# Editing a helical minibinder against a bacterial FHA domain-containing protein

The starting design is an 82-residue minibinder that lays two helices against a bacterial FHA domain-containing protein.

Target: MAICQCAVCSRYYDDTRFAVCPYCNAQGNAMADEMKTEAYGDAVRSEEKTIGLYFQEQDFDPVTGWLVCVSGTVRGRSFELHMNRNFIGRDRMMDIAITDDPRLCRQKHLSVTYDRRSDHFYIKNENGSVFVNNSPVQKAMELKENDTIRFGSGCYVFVPYCKQERGWQADENR

Starting binder: NNLEKQLEIVRATIKKLDEFYQIVKKRFLEIFNKAKKNGASSEYIDLLLESFNDFSEIYEDARRKLRREKRQLEREIARQSQ

Predicted starting complex, target first:
Amino acid sequence: MAICQCAVCSRYYDDTRFAVCPYCNAQGNAMADEMKTEAYGDAVRSEEKTIGLYFQEQDFDPVTGWLVCVSGTVRGRSFELHMNRNFIGRDRMMDIAITDDPRLCRQKHLSVTYDRRSDHFYIKNENGSVFVNNSPVQKAMELKENDTIRFGSGCYVFVPYCKQERGWQADENR
Amino acid sequence: NNLEKQLEIVRATIKKLDEFYQIVKKRFLEIFNKAKKNGASSEYIDLLLESFNDFSEIYEDARRKLRREKRQLEREIARQSQ
Repeated sequence: MAICQCAVCSRYYDDTRFAVCPYCNAQGNAMADEMKTEAYGDAVRSEEKTIGLYFQEQDFDPVTGWLVCVSGTVRGRSFELHMNRNFIGRDRMMDIAITDDPRLCRQKHLSVTYDRRSDHFYIKNENGSVFVNNSPVQKAMELKENDTIRFGSGCYVFVPYCKQERGWQADENR
Repeated sequence: NNLEKQLEIVRATIKKLDEFYQIVKKRFLEIFNKAKKNGASSEYIDLLLESFNDFSEIYEDARRKLRREKRQLEREIARQSQ
């Protein structure tokens, strides 16, 4: 029997009952969840599945990509995306706080997640409306380099640092 | 100096928070696996998952606040060195 963690929303679910995350219906993360599930039967030896924890222990929190505002209230600003889930909203306690955008929800308007195992980024609408390349986000979806994202009063371009050709090293020889 | 001491305290606090979370997670996984092995109902399994997911969200929010404080201190220290 196995338990999976969704790479997009981070919630744990029973993968004997659900083929995809029942909370956000994320599809492209089953392989990452299965790798994490295999480690649960042997959790003390899941060092490879704890790469994010390794960075935490080393006080290492690198940038993984950026959102660059190309129009709207904060045009010209860039915002750093870090490992795992990045919540965006007006509240100063958000991972990305855009306090001067009146059309942005205060709390958790959207999230952008970097999944270290797959080198993929995902975007999810939370409390607010989000558009990617002029299409509304209704489920978690993968972000690709140069995608145009509209939320609040602004338009943003996604720029990954981490991709197949470039990224941050964790435990070497893997 | 005082900013560097505050930064050290925040770093230590994050480390202890992460250690605590890992202990709780390990215990949860043991309980979950035992419940599944013993044929616990889907309703019971759902309550276990809901409880741990709620705990995990509280942990994540607490960690986020500490990470923002850490970044603020790091920026202040970097500004002083200019």

The middle of the binder covers the target's I3 and Y12. Farther along, helix 2 presents basic side chains to the target's D59, D61 and D95. All structures and effects on binding here are computed, judged from a predicted interface rather than measured. Each variant is made from, and compared with, the best design so far, the template.

## F52L/R67I/E74K

On helix 2, F52 rests on target Y12, R67 pairs with target D61, and E74 sits near the like-charged target D59. For this binder, F52L/R67I/E74K is predicted to help binding, and it becomes the template. L52 keeps the Y12 contact, I67 has no steady partner, and K74 forms a salt bridge with D59. Turning repulsion into attraction is the likeliest benefit, though no edit is isolated.

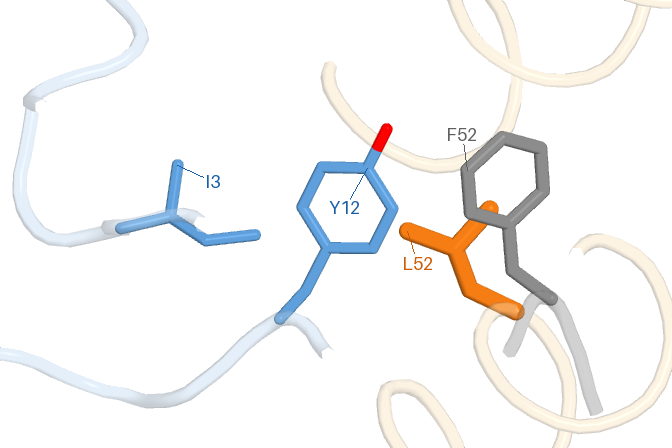
F52L near target I3 and Y12, with the old side chain gray, the new one orange and target residues blue. Only one of the repeated predictions is pictured each time, with dashes for its possible hydrogen bonds; some don't hold up in repeat predictions, and the text doesn't count them.

## S42E/E60S/R64K

S42 grazes target R17 and E60 grazes target S10, while R64 lies against target F87 and pairs with D95. Once S42E/E60S/R64K is introduced, predicted binding weakens, so the template stays. E42 gains a salt bridge to R17, and S60 makes little contact. K64 still pairs with D95 but leaves F87, suggesting that arginine's flat guanidinium offers something beyond charge.

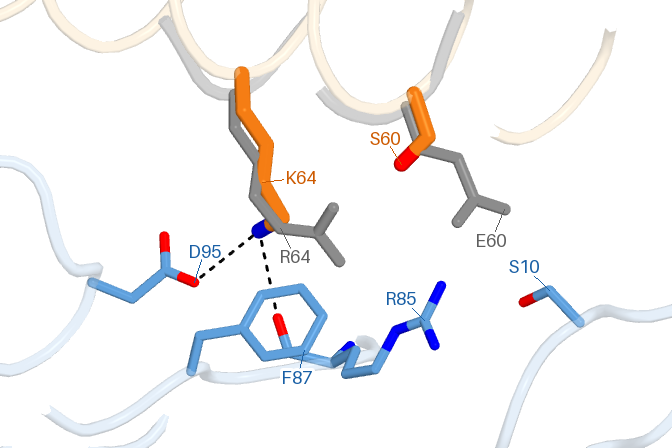
R64K and E60S with target S10, R85, F87 and D95.

## D46F/D61N

The binder's D46 and D61 form salt bridges with target R17 and K108, respectively. The computed effect of D46F/D61N is neutral, and it is set aside. Both bridges disappear, and F46 only brushes target Y23. They may be dispensable, or offset by new bonds from binder E50 to target R11 and Y23.

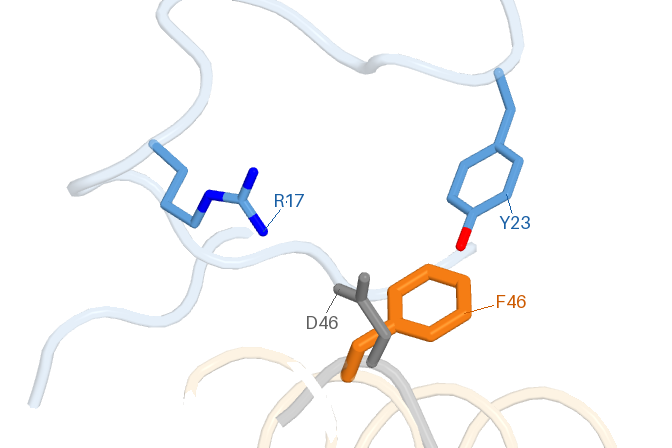
D46F with target R17 and Y23.

## K26N/N53D

K26, on helix 1, skims target E38. N53 lies against target R11 and Y12, hydrogen-bonding to the Y12 backbone. K26N/N53D is predicted to hinder binding and is dropped. N26 has no steady partner, and D53 keeps the hydrogen bond but loses the Y12 packing. A charged carboxylate may suit this close-fitting spot less well than an amide.

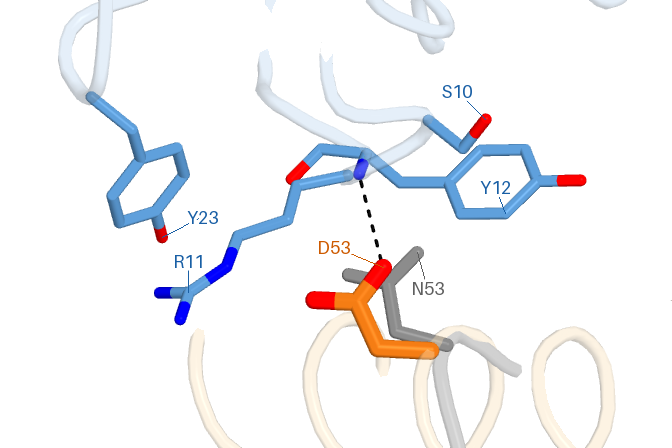
N53D with target S10, R11, Y12 and Y23.

## E19D/N33K

On helix 1, E19 makes no lasting target contact and N33 touches target M1. With E19D/N33K in place, the modelled binding is neither tighter nor weaker, and the template stands. D19 remains unengaged, while K33 keeps M1 and pairs with target D33. That bridge is probably too peripheral to add much.

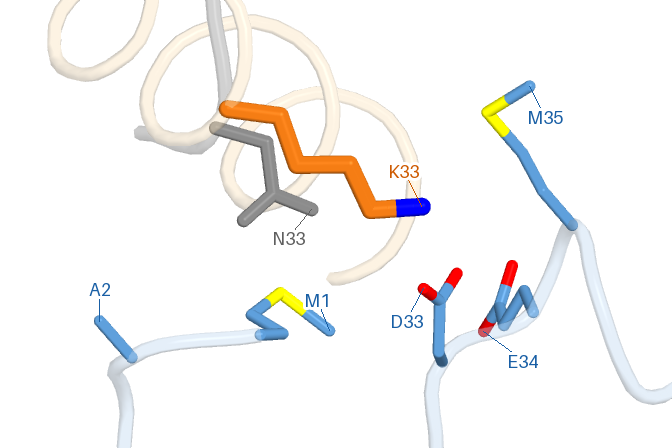
N33K with target M1, A2, D33, E34 and M35.

## L49F/S56T

L49 sits against target I3, Y13 and D14, and S56 just reaches target Y12. The predicted effect of L49F/S56T is neutral, so neither edit is kept here. F49 spreads onto M1 and Y12, and T56 packs against Y12. The binder also shifts and its F32 loses the target's A2 and D14, so contacts may simply be traded.

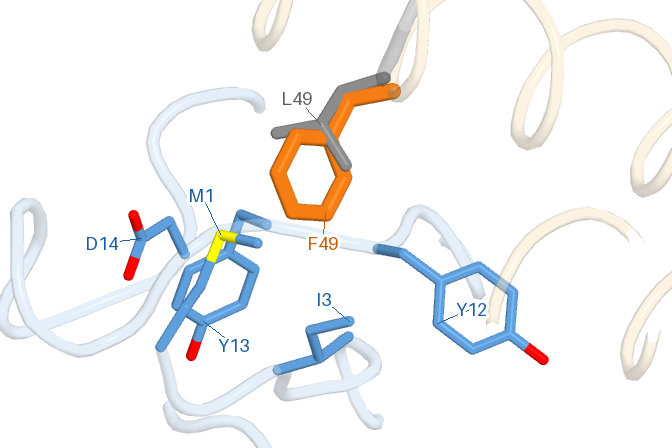
L49F with target M1, I3, Y12, Y13 and D14.

## F32I/R64Q

F32, on helix 1, covers target A2, I3 and D14, while R64 engages target F87 and D95. F32I/R64Q is predicted to hinder binding severely and is discarded. The binder shifts, I32 retains only I3, and Q64 exchanges its partners for a hydrogen bond to the target's R85 backbone. Lost aromatic bulk and lost charge could both contribute.

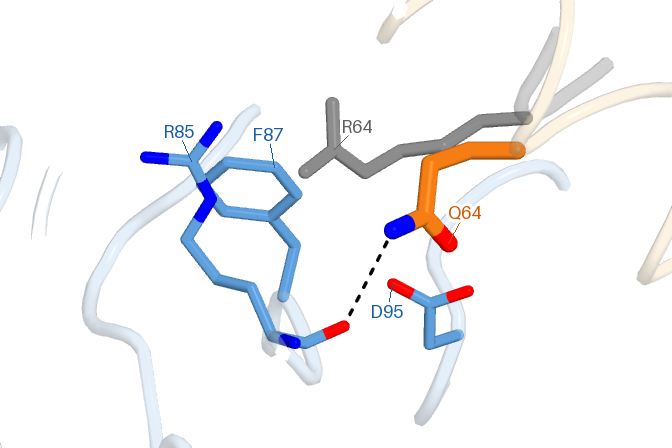
R64Q with target R85, F87 and D95.

## E60F/K70R

E60 makes glancing contact with target S10, and K70 pairs with target D59. Once E60F/K70R is introduced, the design becomes a tighter binder in the prediction, and both edits carry forward. Binder F60 packs against S10, R70 preserves the bridge, and nearby R71 gains a hydrogen bond to target H82. The ring plausibly covers surface that glutamate left open, while arginine may better organize the charged cluster.

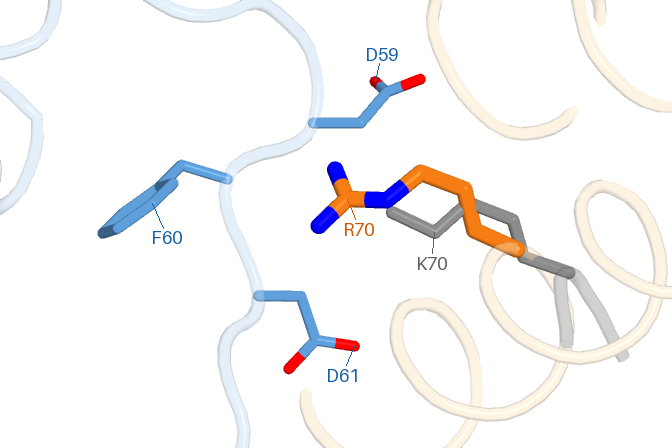
K70R with target D59, F60 and D61.

## F60R/R64L

The binder's F60 now rests on target S10, with R64 still on target F87 and D95. The computed effect of F60R/R64L is strongly unfavorable, and the template is retained. The binder moves, R60 hardly reaches the target, and L64 touches target N84 instead. Swapping the charged and hydrophobic positions seems to leave each facing unsuitable partners.

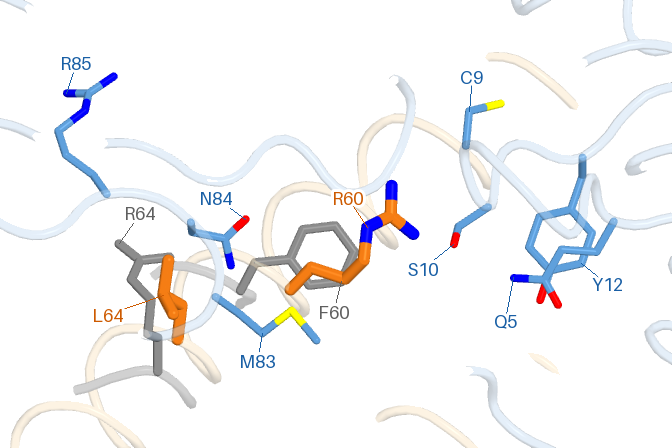
R64L and F60R with target residues including C9, S10, N84 and R85.

## L49Y/R68L

L49 contacts target Y13 and D14, and R68 lies on target M93, hydrogen-bonding to its backbone. L49Y/R68L is predicted to be binding-neutral and is not adopted. Y49 adds target I3 and Y12, while L68 moves to target D95. Position 49 again accommodates a ring without evident benefit, and the R68 hydrogen bond appears expendable.

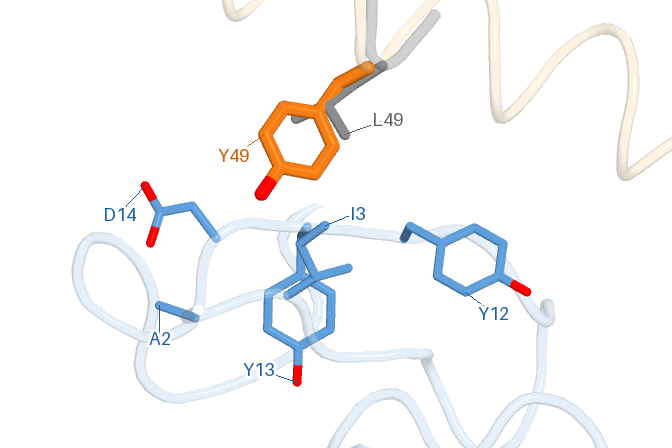
L49Y with target A2, I3, Y12, Y13 and D14.

## S56T/E57D

S56 grazes target Y12, and the binder's E57 has no steady partner. With S56T/E57D introduced, predicted binding tightens, giving a new template. T56 packs against target S10 and Y12, and D57 forms a salt bridge with target R11. Since S56T brought no gain alongside L49F, the shorter, apparently better-placed acid may matter more, although the backgrounds differ.

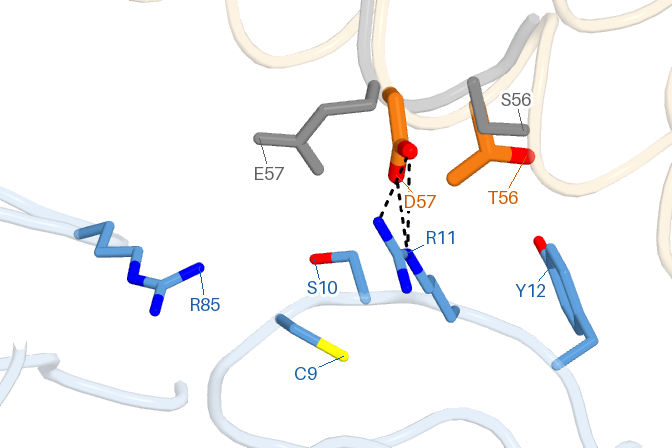
S56T and E57D with target C9, S10, R11, Y12 and R85.

## R11Y/D46R/R70N

The binder's R11 and R70 both pair with target D59, and D46 pairs with target R17. R11Y/D46R/R70N has an unfavorable predicted effect and is dropped. Y11 packs against target Q58 and D59, N70 only brushes Q58, and R46 finds no partner. Binder K74 also lets go of D59. Stripping that acid of its salt bridges is a likely cost, as is putting a positive charge near R17.

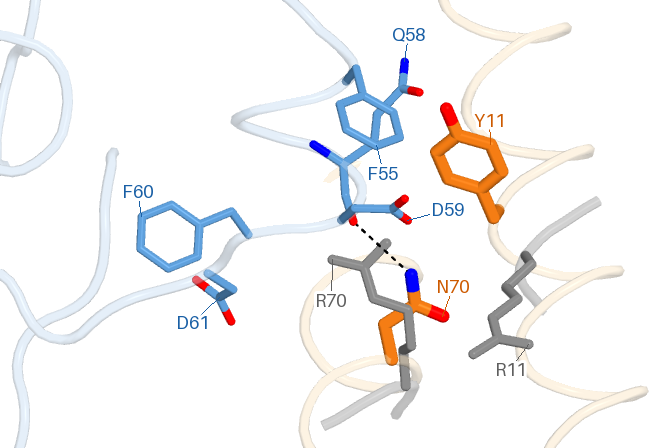
R11Y and R70N with target residues including Q58, D59 and D61.

## K36Y/R68L

K36, on helix 1, forms a salt bridge with target D14, and R68 leans on target M93. For this binder, K36Y/R68L is computed to be binding-neutral, leaving the template unchanged. Y36 hydrogen-bonds to D14 and covers target M1 and I3, while L68 again meets target D95. The binder shifts, and helix 1 trades its Y12 contacts for target M31 and M35, perhaps an even exchange.

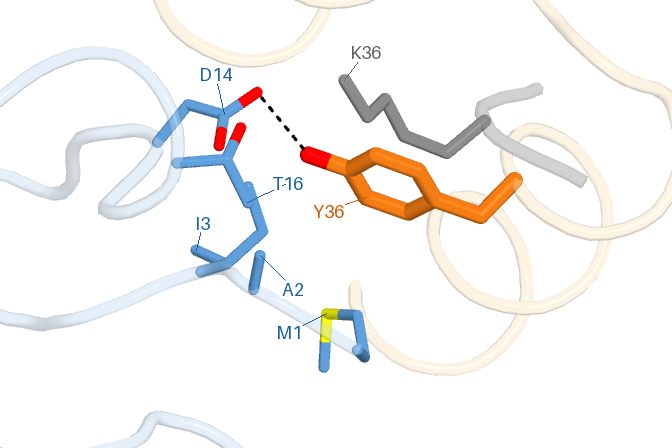
K36Y with target M1, A2, I3, D14 and T16.

## K36Y/S42L/L49F

K36 pairs with target D14, S42 skims target R17, and L49 touches target Y13. Once K36Y/S42L/L49F is introduced, the design is predicted to bind neither more tightly nor more weakly, and it is set aside. Y36 reaches target M1, L42 lies along R17, and F49 spans I3 and Y12 through D14. Helix 1 again loses target Y12, which may cancel the added packing.

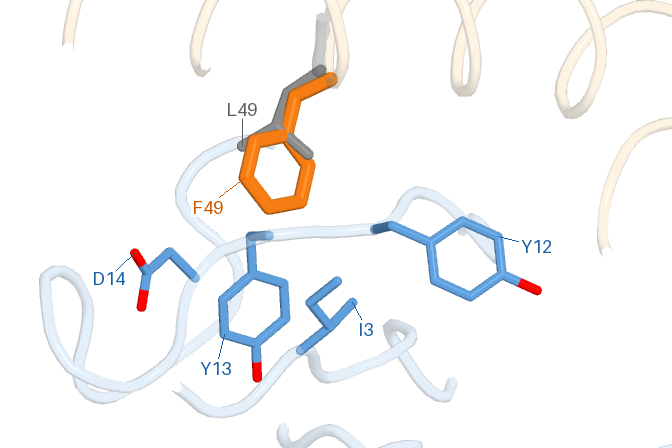
L49F with target I3, Y12, Y13 and D14.

## R70H/R71H

R70 pairs with target D59, while R71 pairs with target D61 and both packs against and hydrogen-bonds to H82. The modelled effect of R70H/R71H is strongly unfavorable, so the arginines stay. The binder shifts, H70 bonds to the target's Q58 backbone, and H71 makes only glancing contacts. Histidine, shorter and mostly uncharged, probably cannot hold this acidic loop.

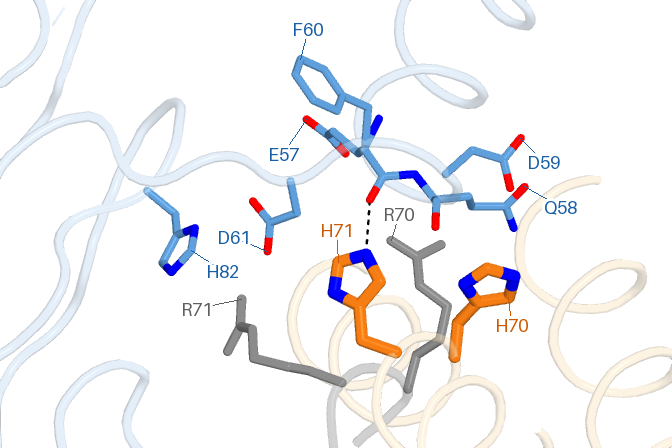
R71H and R70H with target residues including Q58, D59, D61 and H82.

## D46Y/L49N/N53F

D46 pairs with target R17, L49 touches target Y13, and N53 contacts target R11 and the Y12 backbone. D46Y/L49N/N53F is predicted to hinder binding severely and is discarded. No reliable binding position emerges, so new contacts cannot be read. A ring at 46 was tolerated earlier, which casts suspicion on the polar residue at 49 and the bulky one at 53, incapable of the side-chain hydrogen bond.

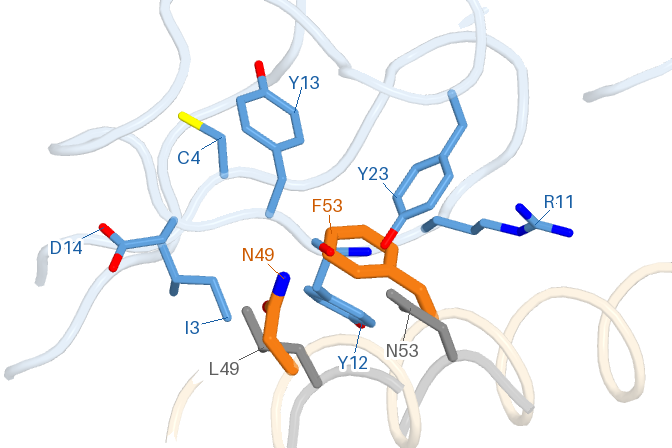
N53F and L49N, laid onto the template's pose, with target residues including I3, R11, Y12 and Y13.

## N33F/N53D/I67H

N33 grazes target M1 and D33, N53 holds the target's Y12 backbone, and I67 just reaches target D61. With N33F/N53D/I67H introduced, predicted binding becomes much weaker, and the template stays. F33 packs against target I3 and D33, while D53 and H67 keep their predecessors' contacts. Elsewhere, binder R64 loses packing with target D95 and R71 its hydrogen bond to H82. N53D again accompanies a decline, but the contacts do not explain its size.

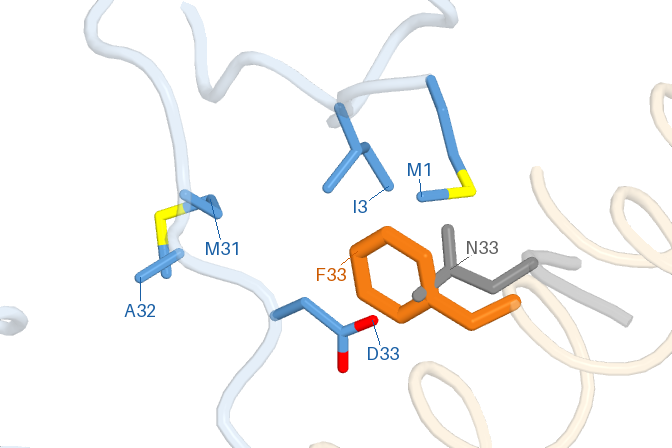
N33F with target M1, I3, M31, A32 and D33.

## What the target wants

The best design carries F52L/S56T/E57D/E60F/R67I/K70R/E74K. Its modelled interface is confident, and it is predicted to bind far better than the start.

Final binder: NNLEKQLEIVRATIKKLDEFYQIVKKRFLEIFNKAKKNGASSEYIDLLLESLNDFTDIYFDARRKLIRERRQLKREIARQSQ

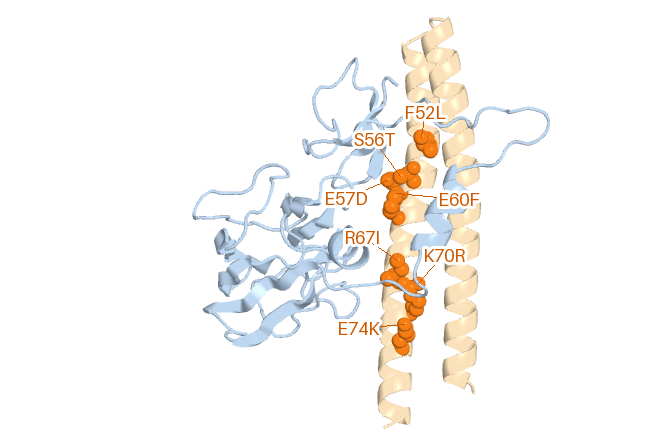
The final complex, target pale blue and binder pale orange, with side chains that differ from the start as orange spheres.

The predictions favor long, basic side chains facing the target's acidic loops: binder R11, R70 and K74 around D59, R71 at D61 and H82, and R64 against F87 and D95. Every variant replacing R64 fares worse, even with lysine, though each carries other edits.

Along the target's S10 to Y12 strand, they favor a close fit from the binder: leucine at 52, threonine at 56 and phenylalanine at 60 for packing, aspartate at 57 for target R11, and asparagine at 53 for the Y12 backbone. Binder F32 over target A2 and I3 looks worth keeping, as does a hydrophobic residue at 49. Positions 36 and 68 appear more forgiving.

The predictions argue against an acid near target D59, short or neutral replacements for binder arginines 64, 70 and 71, and charge or bulk at 53. Extra rings at 36 or 49 and peripheral salt bridges add contacts without any predicted gain.